How does a small protein grip a surface made of beta strands, where backbone groups seek hydrogen bonds and greasy side chains lie beside charged ones? That is the problem posed by this site on an IFT140 first beta-propeller domain-containing protein from the sponge Amphimedon queenslandica. Every structure here is computed, and every verdict on binding is inferred from those structures rather than measured.

Target, possibly one domain of the protein: MSVYFTHPVRSPLEGSAFIDVSWHSTYSLLAVLAERKSPDRGMVFICHDEGELIADMCVERSHLAETISWHPERKILAIGWSSGEITTCNAYENEIFSVSSHHHSNVNIIRWSLTGNHIISADKSGLVLLWQIESKGELYSSPVHQTKVAGVVTHCVLLGADPK

Starting minibinder, the initial running best: SLLDRIAALALRLWRRYGARLAVIRLDGRRVTVAMQEVRDPDGRRLYRLTVAIRTPDELHIVRIVVDDDAELDPDDDATVYVV

A model of the two together, with the target as the first chain:
């Protein structure tokens, strides 16, 4: 026997299109990536599983969001922007942090480490950065490692998960 | 229905792998599903599936509650990924 309940989600960005969504692995939190073009406006917001927005967790920019990624355990969302900005949103503490000084191209890859203590970010120029994260989700002011690869990064795997 | 097909695929992933998150590609759509086990007031085991269904114009969260012993006839053409 199946019973259905439907909850519409309204974007806080008027006239926007829904581009991507992501459920947190353990909490009933949906991250939503929305955008409107001409001119570019990007929006990332978080809602509960009945469609209610978390009011202080809407992040809007005059550029587009490229990717979203949830912390593996905590209520922290990481956002990569077309400007090179990285944002983290802590939905438990209602805090938002940003770093914009190191990437200068679209941040199209963000991945959390399995413990959630680090983030890897990559941009379309091939710059790959490793960041240490404090417990509330703030990125340290400088990456702990960086590298440059040829071509566009499309996939990232953290070595700590390798069973051998 | 589409929702019944999604529920069947998600339940199969739960039963086979214990997966709590899945990405399902069905009829050209990409659907993300979160799954939880719950109990009704009588103590009966139920599965709560929370499905985000997205088009550029609309986003709906659909909650589907399925009995543990429900028989669902999943679409064999679907591609399913465990997240």
């Amino acid at each position: 026997m199946s019973v259905y309940f439907t909850h519409p989600v309204r974007s806080p960005l008027e006239g926007s299109a829904f581009i991507d969504v992501s459920w947190h692995s353990t909490y009933s939190l949906l991250a939503v990536l929305a955008e409107r073009k001409s001119p570019d406006r990007g929006m990332v917001f978080i809602c509960h599983d009945e469609g209610e927005l978390i009011a202080d967790m809407c992040v809007e920019r005059s550029h587009l969001a490229e990717t979203i990624s949830w912390h593996p355990e905590r209520k922290i969302l990481a956002i990569g922007w077309s400007s090179g900005e990285i944002t983290t949103c802590n939905a438990y503490e209602n805090e938002i942090f940003s770093v914009s000084s190191h990437h200068h191209s679209n941040v199209n890859i963000i991945r959390w480490s399995l413990t959630g203590n680090h983030i890897i970010s990559a941009d379309k120029s091939g710059l790959v950065l490793l960041w240490q994260i404090e417990s509330k989700g703030e990125l340290y002011s400088s990456p702990v490692h960086q590298t440059k690869v040829a071509g566009v990064v499309t996939h990232c795997v953290l070595l700590g998960a390798d069973p051998k | 229905s589409l929702l019944d097909r999604i529920a069947a695929l998600a339940l199969r992933l739960w039963r086979r792998y214990g997966a709590r998150l899945a990405v399902i590609r069905l009829d050209g759509r990409r659907v993300t599903v979160a799954m939880q086990e719950v109990r009704d007031p009588d103590g009966r085991r139920l599965y709560r599936l929370t499905v985000a269904i997205r088009t550029p114009d609309e986003l709906h969260i659909v909650r589907i509650v399925v009995d543990d012993d429900a028989e669902l006839d999943p679409d064999d053409d679907a591609t399913v990924y465990v997240v």

In each round, the mutated residues are the binder's, and the partners they touch are the target's.

Round 1. Binder Leu21, in strand 1, rests against Ser25. In strand 4, Leu59 pairs its backbone with Val9 and nestles among Val9, Phe18, Val21 and Val32, while Val65 pairs with Val3. Are L21K, L59I and V65G a predicted help, a hindrance, or neither?

Result: A hindrance. Lys21 shifts to Trp23 and Ile59 keeps leucine's partners, but Gly65 loses its backbone bond. Flexible glycine may fray the strand, though the mutations cannot be judged separately.

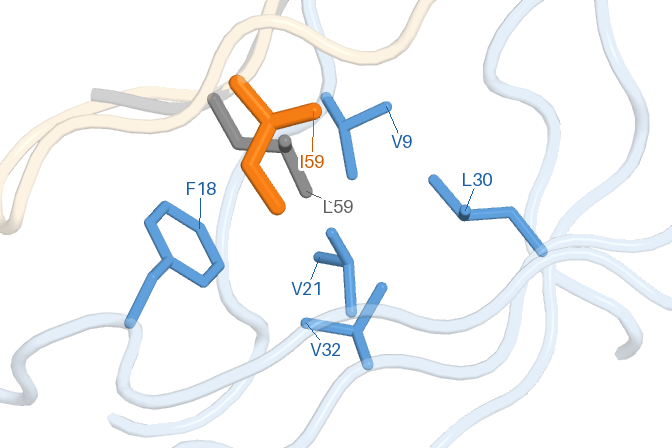
L59I beside target Val9, Phe18, Val21 and Val32, with the old side chain gray, the new one orange and target residues blue. These views use one predicted model apiece and draw its polar contacts as dashes; the text goes by what most predictions agree on, which may be fewer bonds.

Round 2. Thr55 in strand 3 grazes Phe18; in strand 4, Val65 pairs with Val3 and Asp67 brushes Met1. With T55L, V65Y and D67Y, would the modelled complex be more or less stable?

Result: About equally stable. Tyr65 keeps the backbone bond and reaches Phe5, while the other two remain peripheral. Binder Arg48 gains a salt bridge to target Asp49 as binder Arg63 loses one, perhaps an even trade.

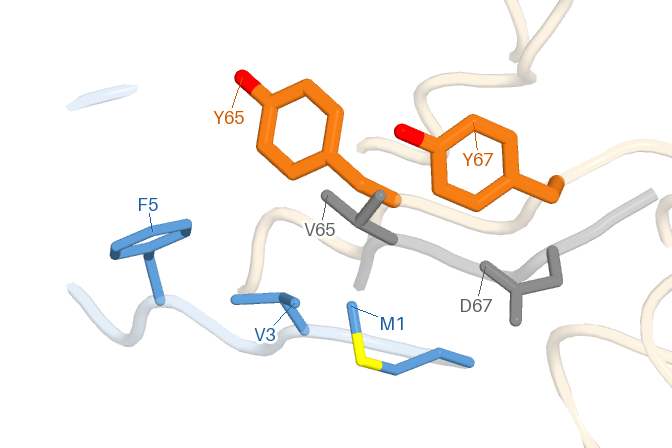
V65Y and D67Y near target Met1, Val3 and Phe5.

Round 3. Ala52 in strand 3 sits against Trp23 and Leu30, and Leu59 occupies its hydrophobic patch. Is the A52E, L59Y variant predicted to bind less or more avidly than the running best?

Result: Far less avidly, with no reliable placement on the target. Burying a charge or crowding in an aromatic ring could each be responsible.

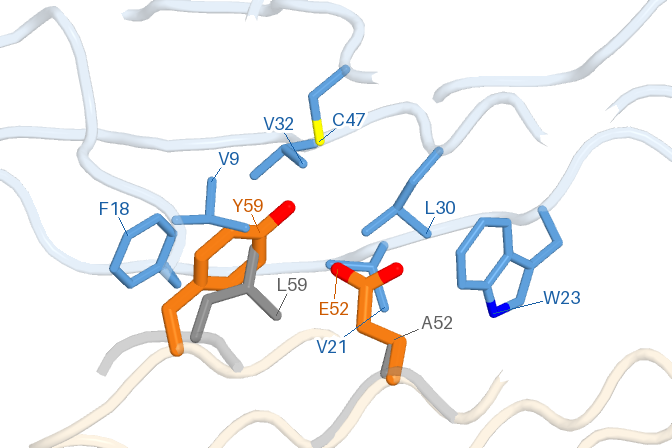
L59Y and A52E laid onto the earlier design's pose, near target Val9, Phe18, Trp23 and Leu30.

Round 4. In strand 4, Ile64 leans on Tyr4 and Val65 pairs with Val3. Do I64M and V65L make the predicted association less stable?

Result: No, it becomes more stable, and this is the new running best. Both positions keep their partners, while binder Arg63 now lies against His7 and Asp49. The strand may settle more snugly, but the contacts explain little.

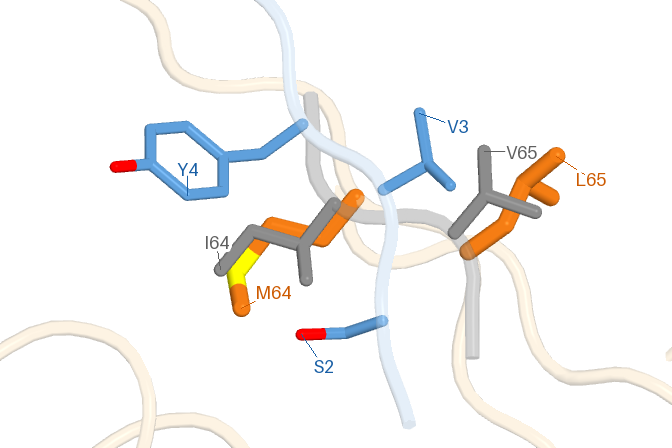
V65L and I64M beside target Ser2, Val3 and Tyr4.

Round 5. Ala52 touches Trp23 and Leu30. Ile61 in strand 4 pairs with His7 and contacts Val9, Trp23, Leu30 and Asp49, while loop residue Tyr81 has no lasting partner. What is the computed verdict on A52G, I61T and Y81R?

Result: A large hindrance, leaving no dependable binding arrangement. Glycine and threonine both withdraw nonpolar surface from around Trp23 and Leu30, a plausible cause.

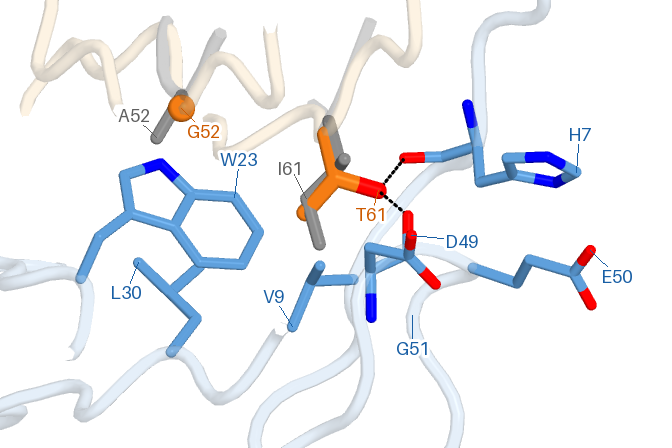
I61T and A52G near target His7, Val9, Trp23 and Leu30.

Round 6. Ala52 still meets Trp23 and Leu30. In strand 4, Glu58 skims Phe18, and Arg63 pairs with Phe5 and forms salt bridges with Asp49 and Glu50. Would A52M, E58F and R63S raise or lower predicted stability?

Result: Lower it sharply; the binder's position becomes uncertain. Methionine may overfill alanine's space, and serine cannot replace the salt bridges.

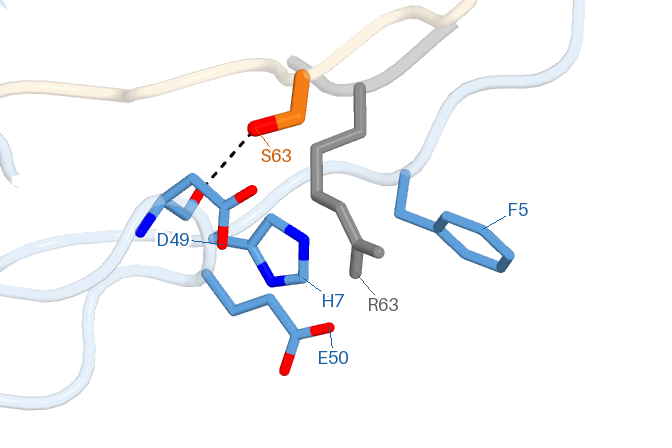
R63S near target Phe5, His7, Asp49 and Glu50.

Round 7. Leu3 in helix 1 touches Tyr4, Leu59 sits by Val9, Phe18, Val21 and Val32, and Leu65 pairs with Val3. Should we expect L3S, L59Q and L65F to bind less or more avidly?

Result: Far less avidly, without a trustworthy model of the complex. A polar amide in the greasy patch at 59 is a likely culprit, although the other mutations may contribute.

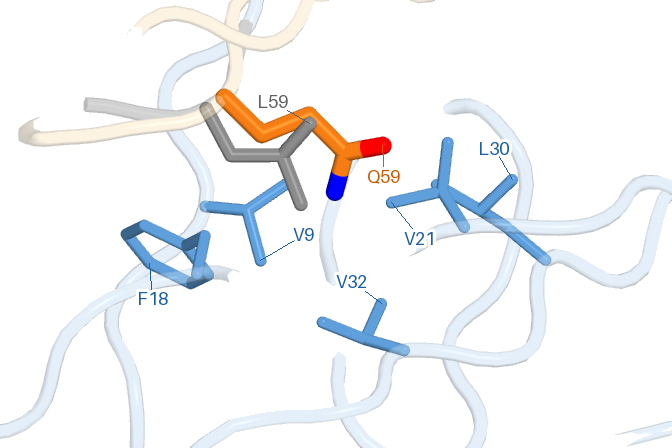
L59Q laid onto the earlier design's pose, among target Val9, Phe18, Val21 and Val32.

Round 8. Val62 in strand 4 contacts Tyr4, Arg63 bridges to Asp49 and Glu50, and Tyr81 has no regular partner. Do V62M, R63K and Y81T destabilize the modelled association?

Result: No, stability is about the same. Met62 moves to Thr6, Thr81 stays uninvolved, and binder Thr50 loses a backbone bond to Trp23. Lys63 preserves both salt bridges, suggesting it can stand in for arginine.

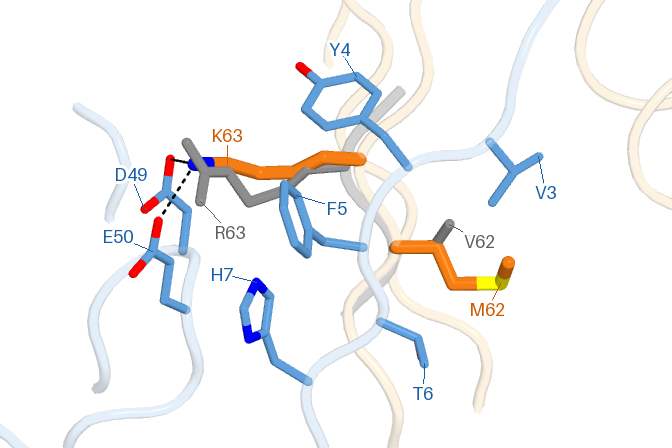
R63K and V62M near target Tyr4, Thr6, Asp49 and Glu50.

Round 9. Arg54 in strand 3 hydrogen-bonds to the backbone of Phe18 and Ile19 and lies along Asp20. Pro56, in the following loop, makes a backbone bond with Phe18. Are R54L and P56V predicted to help or hinder?

Result: They hinder. Leu54 touches only Phe18, and Val56 lets go. Leucine's side chain cannot donate hydrogen bonds, and removing proline may loosen the loop.

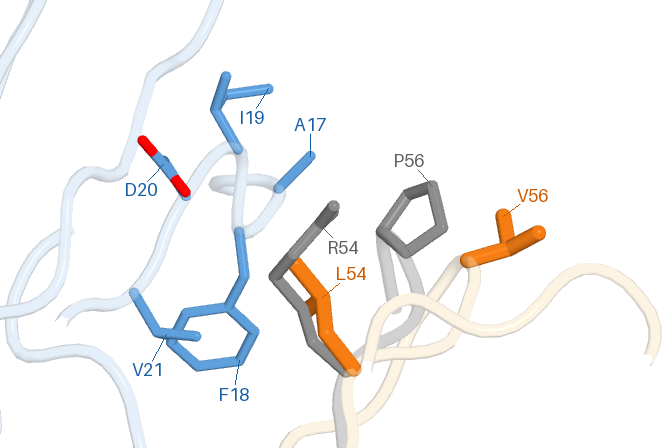
R54L and P56V beside target Phe18, Ile19 and Asp20.

Round 10. Loop residue Leu72 has no persistent contact. With L72F, would the computed complex be more or less stable?

Result: About equally stable. Phe72 finds no partner either, so its ring presumably adds nothing to the interface.

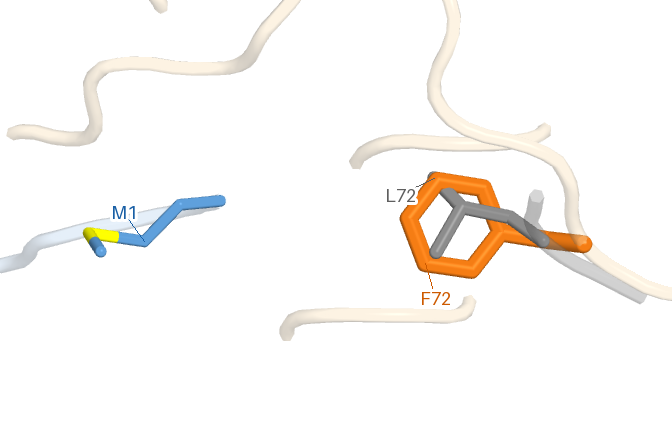
L72F with target Met1.

Round 11. Among the loops, Arg20 just reaches Ser25 and Thr26, and Tyr81 remains unengaged. Is the R20Q, Y81W variant expected to bind less or more avidly?

Result: About equally avidly. Neither new residue holds the target, probably explaining the indifference, although binder Gln36 gains a hydrogen bond to the Thr26 backbone.

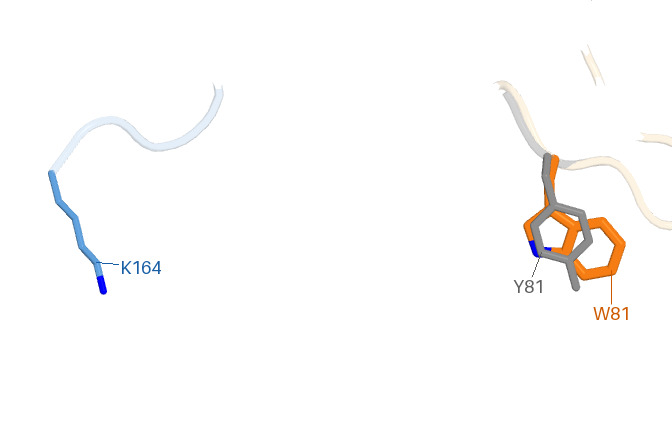
Y81W with target Lys164.

Round 12. Thr50 in strand 3 lies against Trp23 and makes a backbone hydrogen bond with it. Does T50L make the predicted association less stable?

Result: No, it becomes more stable, and Leu50 is carried forward. It retains both interactions and extends to Ser28 and Asp49, while binder Gln36 bonds to Ser28. The longer nonpolar side chain probably fills space beside the tryptophan.

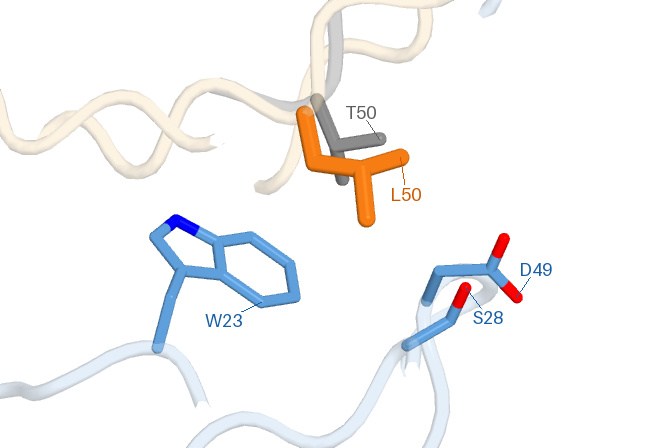
T50L among target Trp23, Ser28 and Asp49.

Round 13. Arg63 pairs with Phe5, hydrogen-bonds to His7 and bridges to Asp49 and Glu50; Leu65 pairs with Val3. Are R63Q and L65M a predicted help, a hindrance, or neither?

Result: Neither, really. Both backbone pairings survive. Gln63 gives up the salt bridges but bonds to His7 and the Asp49 backbone, while binder Arg48 bridges to Asp49. These replacements may compensate, so charge at 63 appears dispensable here.

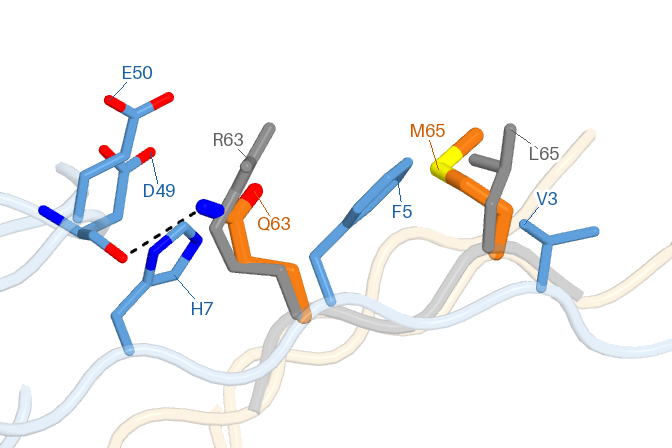
R63Q and L65M near target Val3, Phe5, His7, Asp49 and Glu50.

Round 14. Thr32 in strand 2 and Leu50 each touch Trp23 and make a backbone bond with it; Leu50 also reaches Ser28 and Asp49. Would T32L and L50H make the modelled complex more or less stable?

Result: Less stable. Leu32 adds contacts with Val21 and Ser22, and His50 bonds to Asp49, though binder Gln36 releases Ser28. Polar histidine may suit the tryptophan's flank less well, but the contacts alone do not explain the decline.

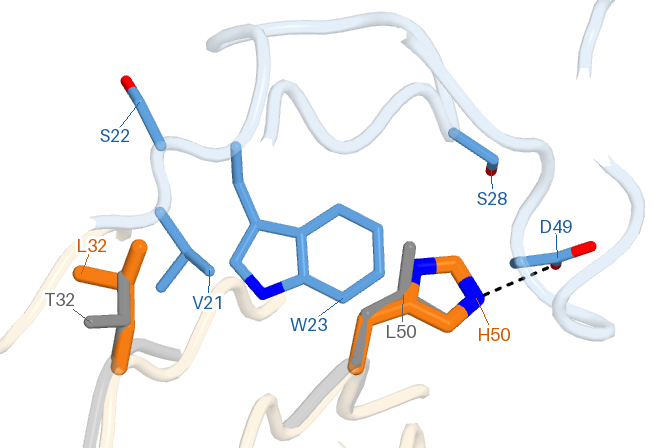
L50H and T32L near target Val21, Ser22, Trp23, Ser28 and Asp49.

Round 15. Arg29 in strand 2 has no stable partner, Thr32 engages Trp23, and His60 in strand 4 rests on Thr6 and Pro8. Is the R29L, T32D, H60T variant predicted to bind less or more avidly?

Result: More avidly, so all three are kept. Leu29 remains unengaged, Asp32 keeps the Trp23 backbone bond while leaning on Val21, and Thr60 only grazes the target. These contacts offer no clear reason for the gain.

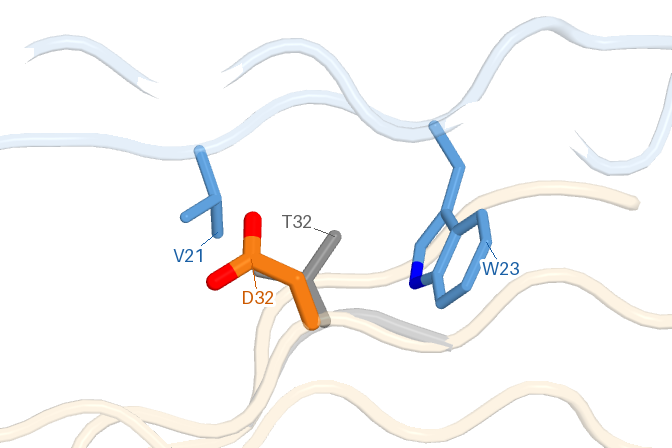
T32D beside target Val21 and Trp23.

The overall best carries R29L, T32D, T50L, H60T, I64M and V65L. Its interface is modelled confidently, and its predicted binding is far better than the start's.

Final sequence: SLLDRIAALALRLWRRYGARLAVIRLDGLRVDVAMQEVRDPDGRRLYRLLVAIRTPDELTIVRMLVDDDAELDPDDDATVYVV

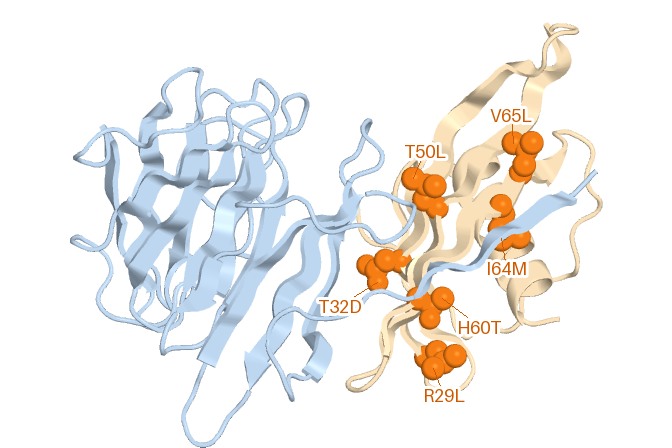
The final complex, with the target pale blue, the binder pale orange and side chains that differ from the start as orange spheres.

What does this target want? The predictions favor a binder strand whose positions 65, 63, 61 and 59 pair their backbones with target Val3, Phe5, His7 and Val9. They favor nonpolar packing alongside it: binder Leu59 by target Phe18, Ala52 and Ile61 against target Trp23 and Leu30, Met64 on target Tyr4, and Leu50 beside target Trp23, the only gain traced to a single mutation. At the polar margins, they favor binder Arg54 and Pro56 bonding to the backbone around target Phe18, and a long hydrogen-bond donor at 63, whether arginine, lysine or glutamine.

The predictions discourage resizing Ala52, placing polar side chains at 59 or 61, and putting glycine at 65, though each was tested only alongside other mutations. Extra bulk at binder positions 72 and 81 brings no predicted benefit.